User: The target is a cyclic nucleotide-binding domain-containing protein from Actinomycetota: MQHSELLARSELFRGLDPPALRQVEEAARAVSLQRNDVVFAQDDRAEELFVVRSGRIAIAQRSSDGRQTMVALMEREDLFGDMPLFDGRPRSAEARALERSQLVGVPYEPIRAVLAQRPELLWSVVSMLEAPARAGGRGRRVRPPRHPGGAGRPGRCVA
The starting minibinder is: MDEFEKKWVKEFKKILKKFKKILKKDSNPETILQILKNLKRLLRFFYFMLKHHDNPDPDILDYLQFLIDIVDNKMDHIEKGIDKGNF
Where do they meet?

Expert: The binder's first two helices lie against a largely helical target surface, including F86, D87 and the stretch from R112 to E130. All structures and binding outcomes here are computed predictions, not measurements.

User: The first round is W8P+E11Y. Binder W8 touches target A116, P119 and L122, while E11 hydrogen-bonds to target W123. Is it worth pursuing?

Expert: No, predicted binding is worse, and the model cannot place the variant reliably. Proline may disrupt the helix and tyrosine may spoil the hydrogen bond, but their effects cannot be separated.

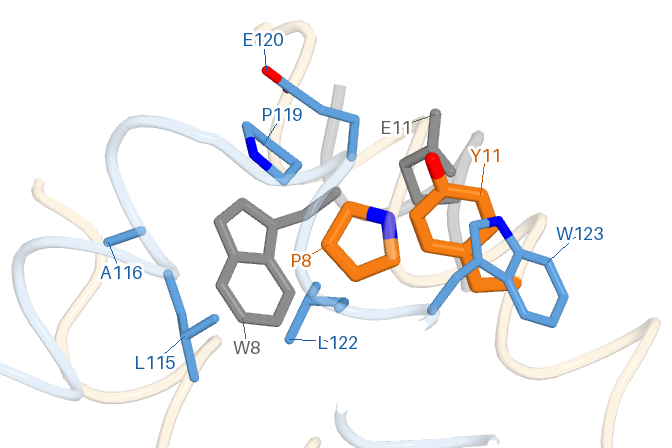
W8P+E11Y near target A116, P119, L122 and W123, with old side chains gray, new ones orange and target residues blue. In every panel, a dashed line is a polar contact in that particular model; the text goes by what most predictions agree on, which may be fewer bonds.

User: In R41S+L64T, binder R41 grazes target M83 and F86, and L64 has no stable contact. Is this bad news?

Expert: Yes, modelled binding suffers, and no dependable pose emerges. Such sparse contacts don't explain it, though serine and threonine both favor helices less than the residues they replace.

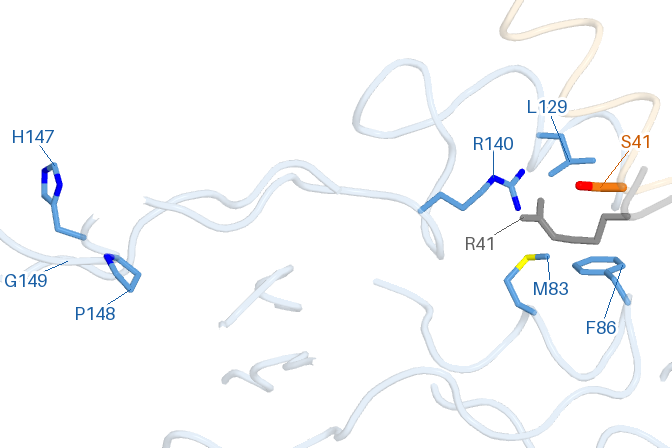
R41S with target M83, F86 and L129.

User: R44I+M75F changes binder R44, which touches target D87 near the like-charged R89, and M75, which is off the interface. How does it compare with the running best?

Expert: It is predicted to bind about as well, so it isn't kept. I44 still touches target D87 and F75 stays uninvolved. Relief from charge repulsion may be offset by binder K7 and W8 losing hydrogen bonds to the target backbone.

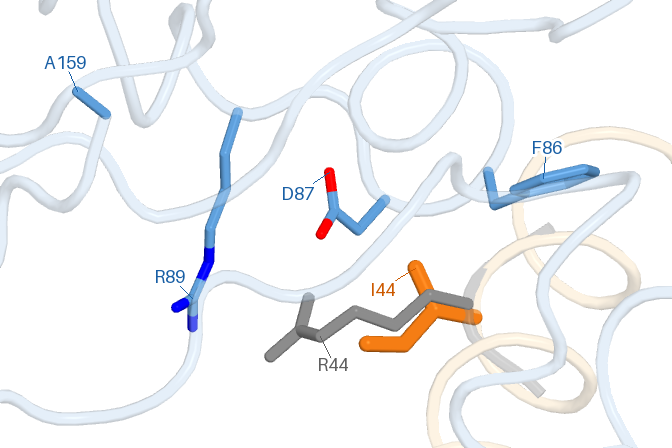
R44I with target F86, D87 and R89.

User: In K14Y+K40D, binder K14 brushes target W123 and K40 makes no lasting contact. Is binding diminished?

Expert: No, it is predicted to improve, and this becomes the running best. Neither new residue holds a steady contact. The pose shifts, bringing binder F48 against target G88 while N38 loses a hydrogen bond. These contacts don't explain the gain, and neither change can take sole credit.

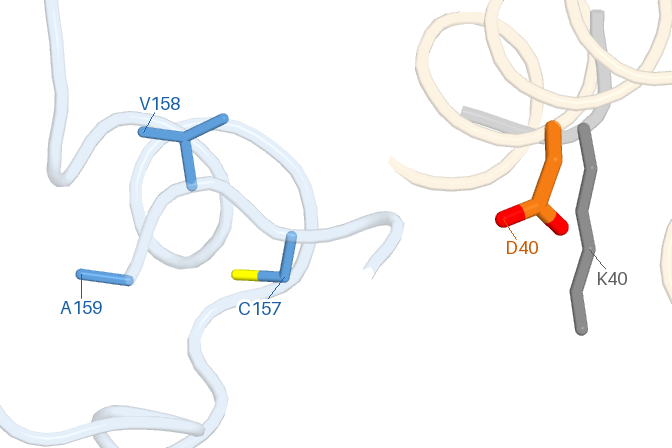
K40D with target C157, V158 and A159.

User: W8Q replaces the binder tryptophan that rests on target L115, A116, P119 and L122 and hydrogen-bonds to the A116 backbone. What is the predicted outcome?

Expert: Complex formation is predicted to be disfavored, with no reliable placement. Glutamine can donate a hydrogen bond but probably cannot cover this nonpolar patch as the broad ring does.

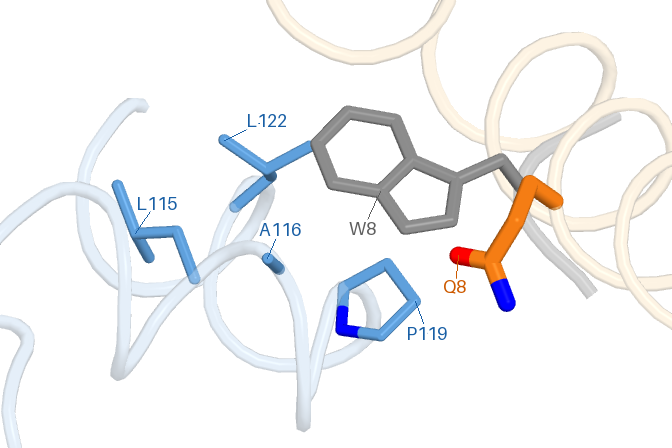
W8Q laid onto the earlier design's pose, with target L115, A116, P119 and L122.

User: Binder K18 lies against target W123. Is K18H worth pursuing?

Expert: Yes, predicted binding is far better, making it the running best. H18 keeps the W123 contact and hydrogen-bonds to target E130. The pose shifts, restoring binder E11's hydrogen bond to W123, I15's contact with V126 and N38's bond to the L129 backbone. A compact polar ring seems to suit both the aromatic and the acidic neighbor.

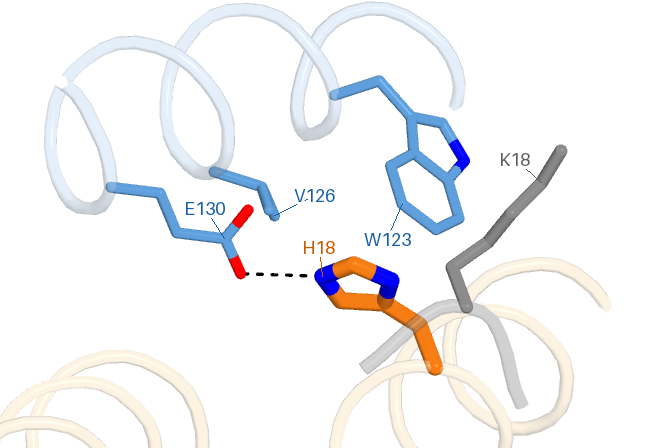
K18H with target W123, V126 and E130.

User: In F4K+K7L, binder F4 sits on target A116, while K7 touches P119 and hydrogen-bonds to the Q117 backbone. Does this spell trouble?

Expert: Yes, computed binding suffers, and the pair is dropped. Both replacements only skim the target. Losing the ring's packing, the lysine's hydrogen bond or both could be responsible.

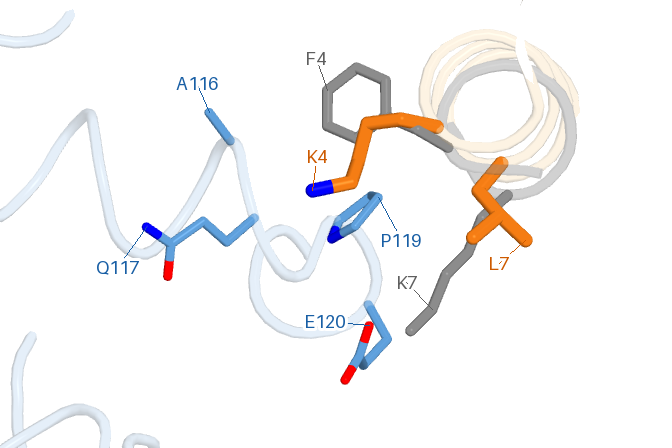
F4K+K7L with target A116, Q117 and P119.

User: For L42F+M49I, binder L42 touches target L129, and M49 touches R112 and A116. How does the variant compare?

Expert: It is expected to bind more weakly than the running best. F42 reaches target L122, V125, V126 and L129, but I49 loses R112 and the pose moves. The ring may be too bulky, or the branched isoleucine too short.

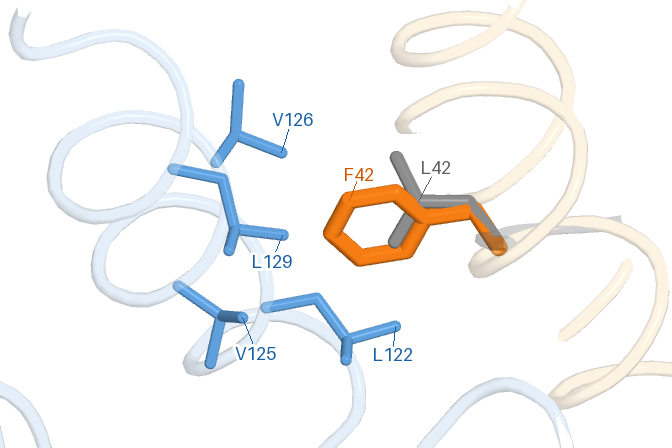
L42F with target L122, V125, V126 and L129.

User: Binder F19 makes only glancing contact with target E130. Does F19E diminish binding?

Expert: Yes, the predicted loss is large. E19 meets target W123 in a shifted pose, where binder I15 leaves L122 and V126 and E11 loses its hydrogen bond. The phenylalanine may support the binder's own helix packing, and an acid near target E130 may also be repelled.

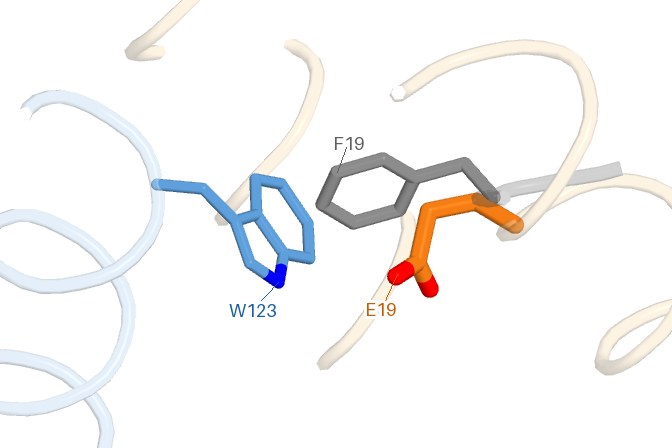
F19E with target W123, the old binder laid onto the new pose.

User: F4N changes just the binder ring resting on target A116. What do you predict?

Expert: The modelled complex is less favorable. N4 hydrogen-bonds to the A116 backbone, but the pose shifts. Together with the earlier lysine variant, this suggests that nonpolar coverage matters more here than a polar contact.

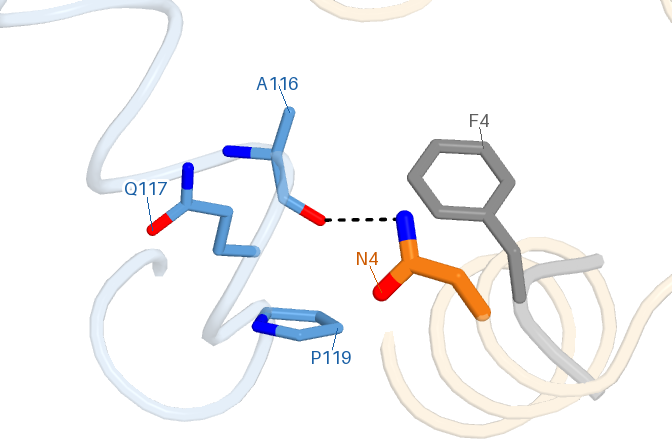
F4N with target A116, Q117 and P119.

User: Binder Y14 now just brushes target W123. Is Y14R worth pursuing?

Expert: Not for binding, which is predicted to stay about the same, so Y14 remains. Arginine brushes W123 just as lightly, suggesting that this peripheral position needs no aromatic ring.

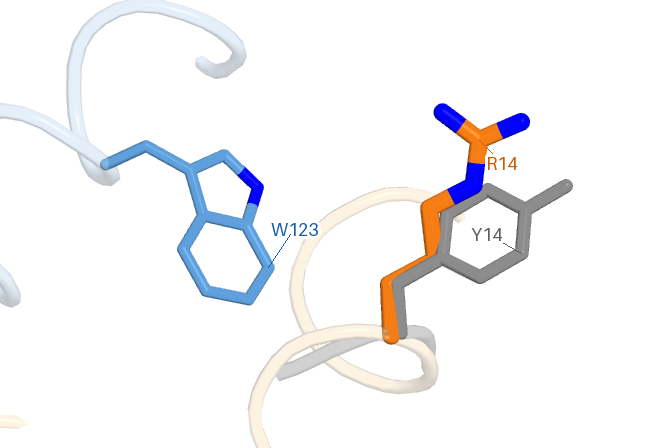
Y14R with target W123.

User: In I15D+I22M, binder I15 nestles against target L122, W123 and V126, while I22 grazes E130. Is this bad news?

Expert: Yes, predicted binding falls. D15 retains only W123, which M22 also touches. The pose moves, and binder E11 and H18 lose their hydrogen bonds. A charge on that nonpolar patch is the likelier cause, although the pair doesn't isolate it.

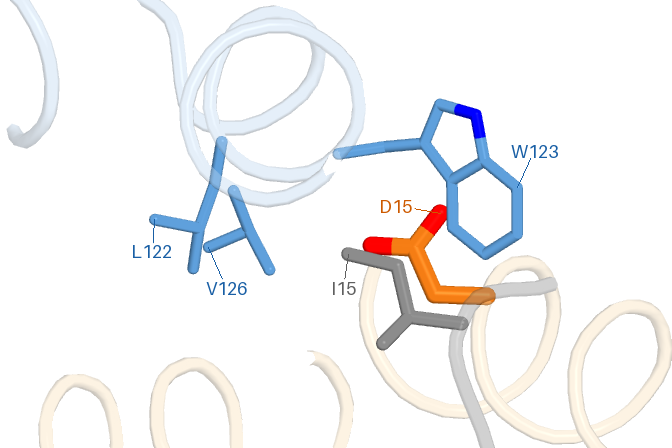
I15D with target L122, W123 and V126.

User: Binder E30 has no persistent target contact. How does E30H compare with the running best?

Expert: Modelled binding is about level, and the change isn't kept. Histidine finds no steady partner either, which probably explains the indifference.

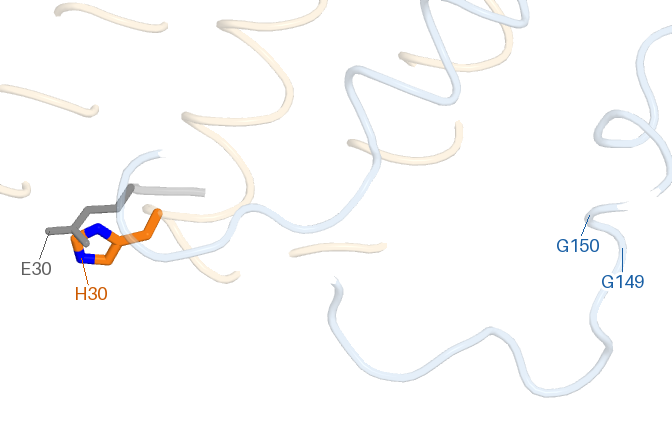
E30H with target G149 and G150.

User: L42Q replaces the binder leucine against target L129. Is binding diminished?

Expert: Yes, greatly, in the prediction. Q42 moves onto target L122, W123 and V126, while binder I15 loses L122 and V126 and E11 loses its hydrogen bond. A polar amide probably fits this greasy surface poorly. Both replacements at 42 touch more target residues than leucine does, so extra contacts need not mean a better fit.

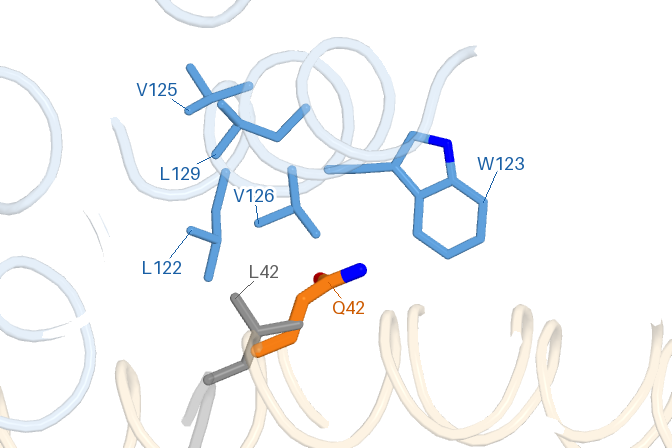
L42Q with target L122, W123, V125, V126 and L129.

User: I22K changes the binder isoleucine that grazes target E130. What is the predicted outcome?

Expert: Complex formation is predicted to be favored, and this becomes the running best. K22 lies against E130 and forms a salt bridge with it, and binder F48 gains contact with target D87. Lysine's reach and positive charge likely make use of an acid that isoleucine cannot pair with.

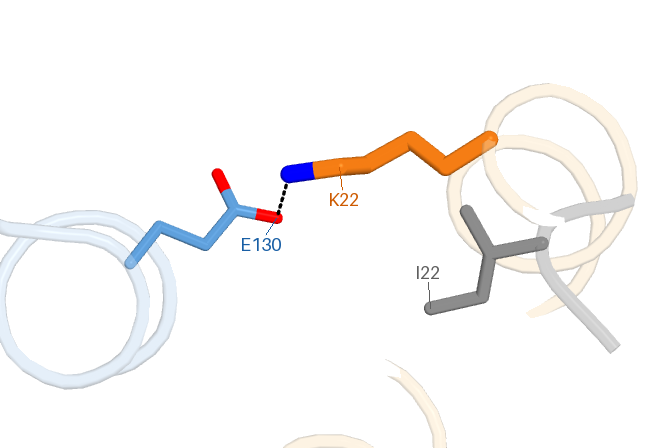
I22K with target E130.

User: Binder K37 hydrogen-bonds to the backbone of target P154. Is K37Q worth pursuing?

Expert: Not for binding, which is computed to be about unchanged, so K37 stays. Q37 loses that bond and only skims target R143. Target R153 forms a salt bridge with binder D72 but also nears the like-charged binder R44. These loop contacts may simply trade off.

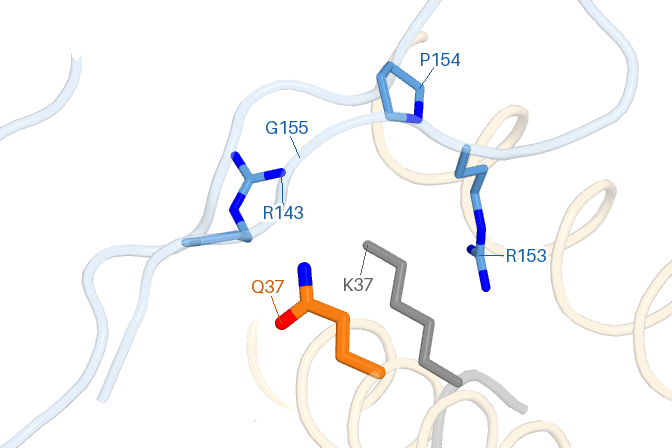
K37Q with target R143, R153, P154 and G155.

User: Which design comes out best overall?

Expert: It carries K14Y+K18H+I22K+K40D and is predicted to bind far better than the start, with a confidently modelled interface: MDEFEKKWVKEFKYILKHFKKKLKKDSNPETILQILKNLDRLLRFFYFMLKHHDNPDPDILDYLQFLIDIVDNKMDHIEKGIDKGNF

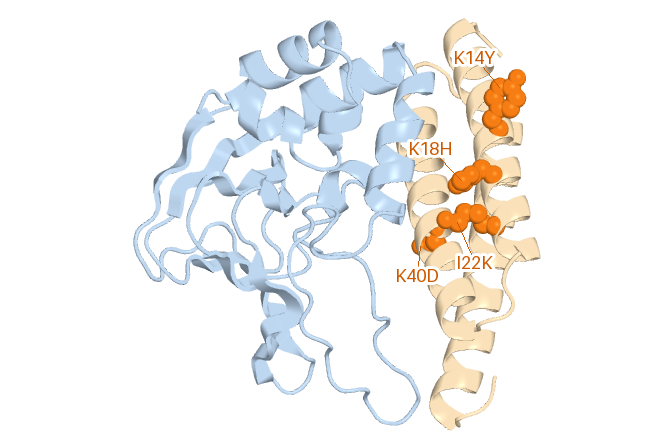
The whole final complex, with the target pale blue, the binder pale orange and side chains that differ from the start as orange spheres.

User: What does this target want from a binder?

Expert: The predictions favor a nonpolar center with matched polar partners at its edge. Binder W8 supplies a broad ring over target L115, A116, P119 and L122, and position 4 prefers phenylalanine to the polar residues tried. Binder I15 and L42 supply medium aliphatic side chains for the target surface from L122 to L129. Binder F45, F48 and M49 extend the packing toward target F86 and R112, though none is tested alone.

At the edge, the predictions favor histidine at binder 18, between target W123 and E130, and lysine at 22 to pair with E130. Hydrogen bonds from binder E11 to target W123 and from N38 to the L129 backbone accompany the best pose. Binder positions 14, 30 and 37 tolerate the alternatives tried.

The predictions argue against polar side chains at binder 8 and 42, probably against an acid at 15, and strongly against glutamate in place of F19, even though that ring hardly meets the target.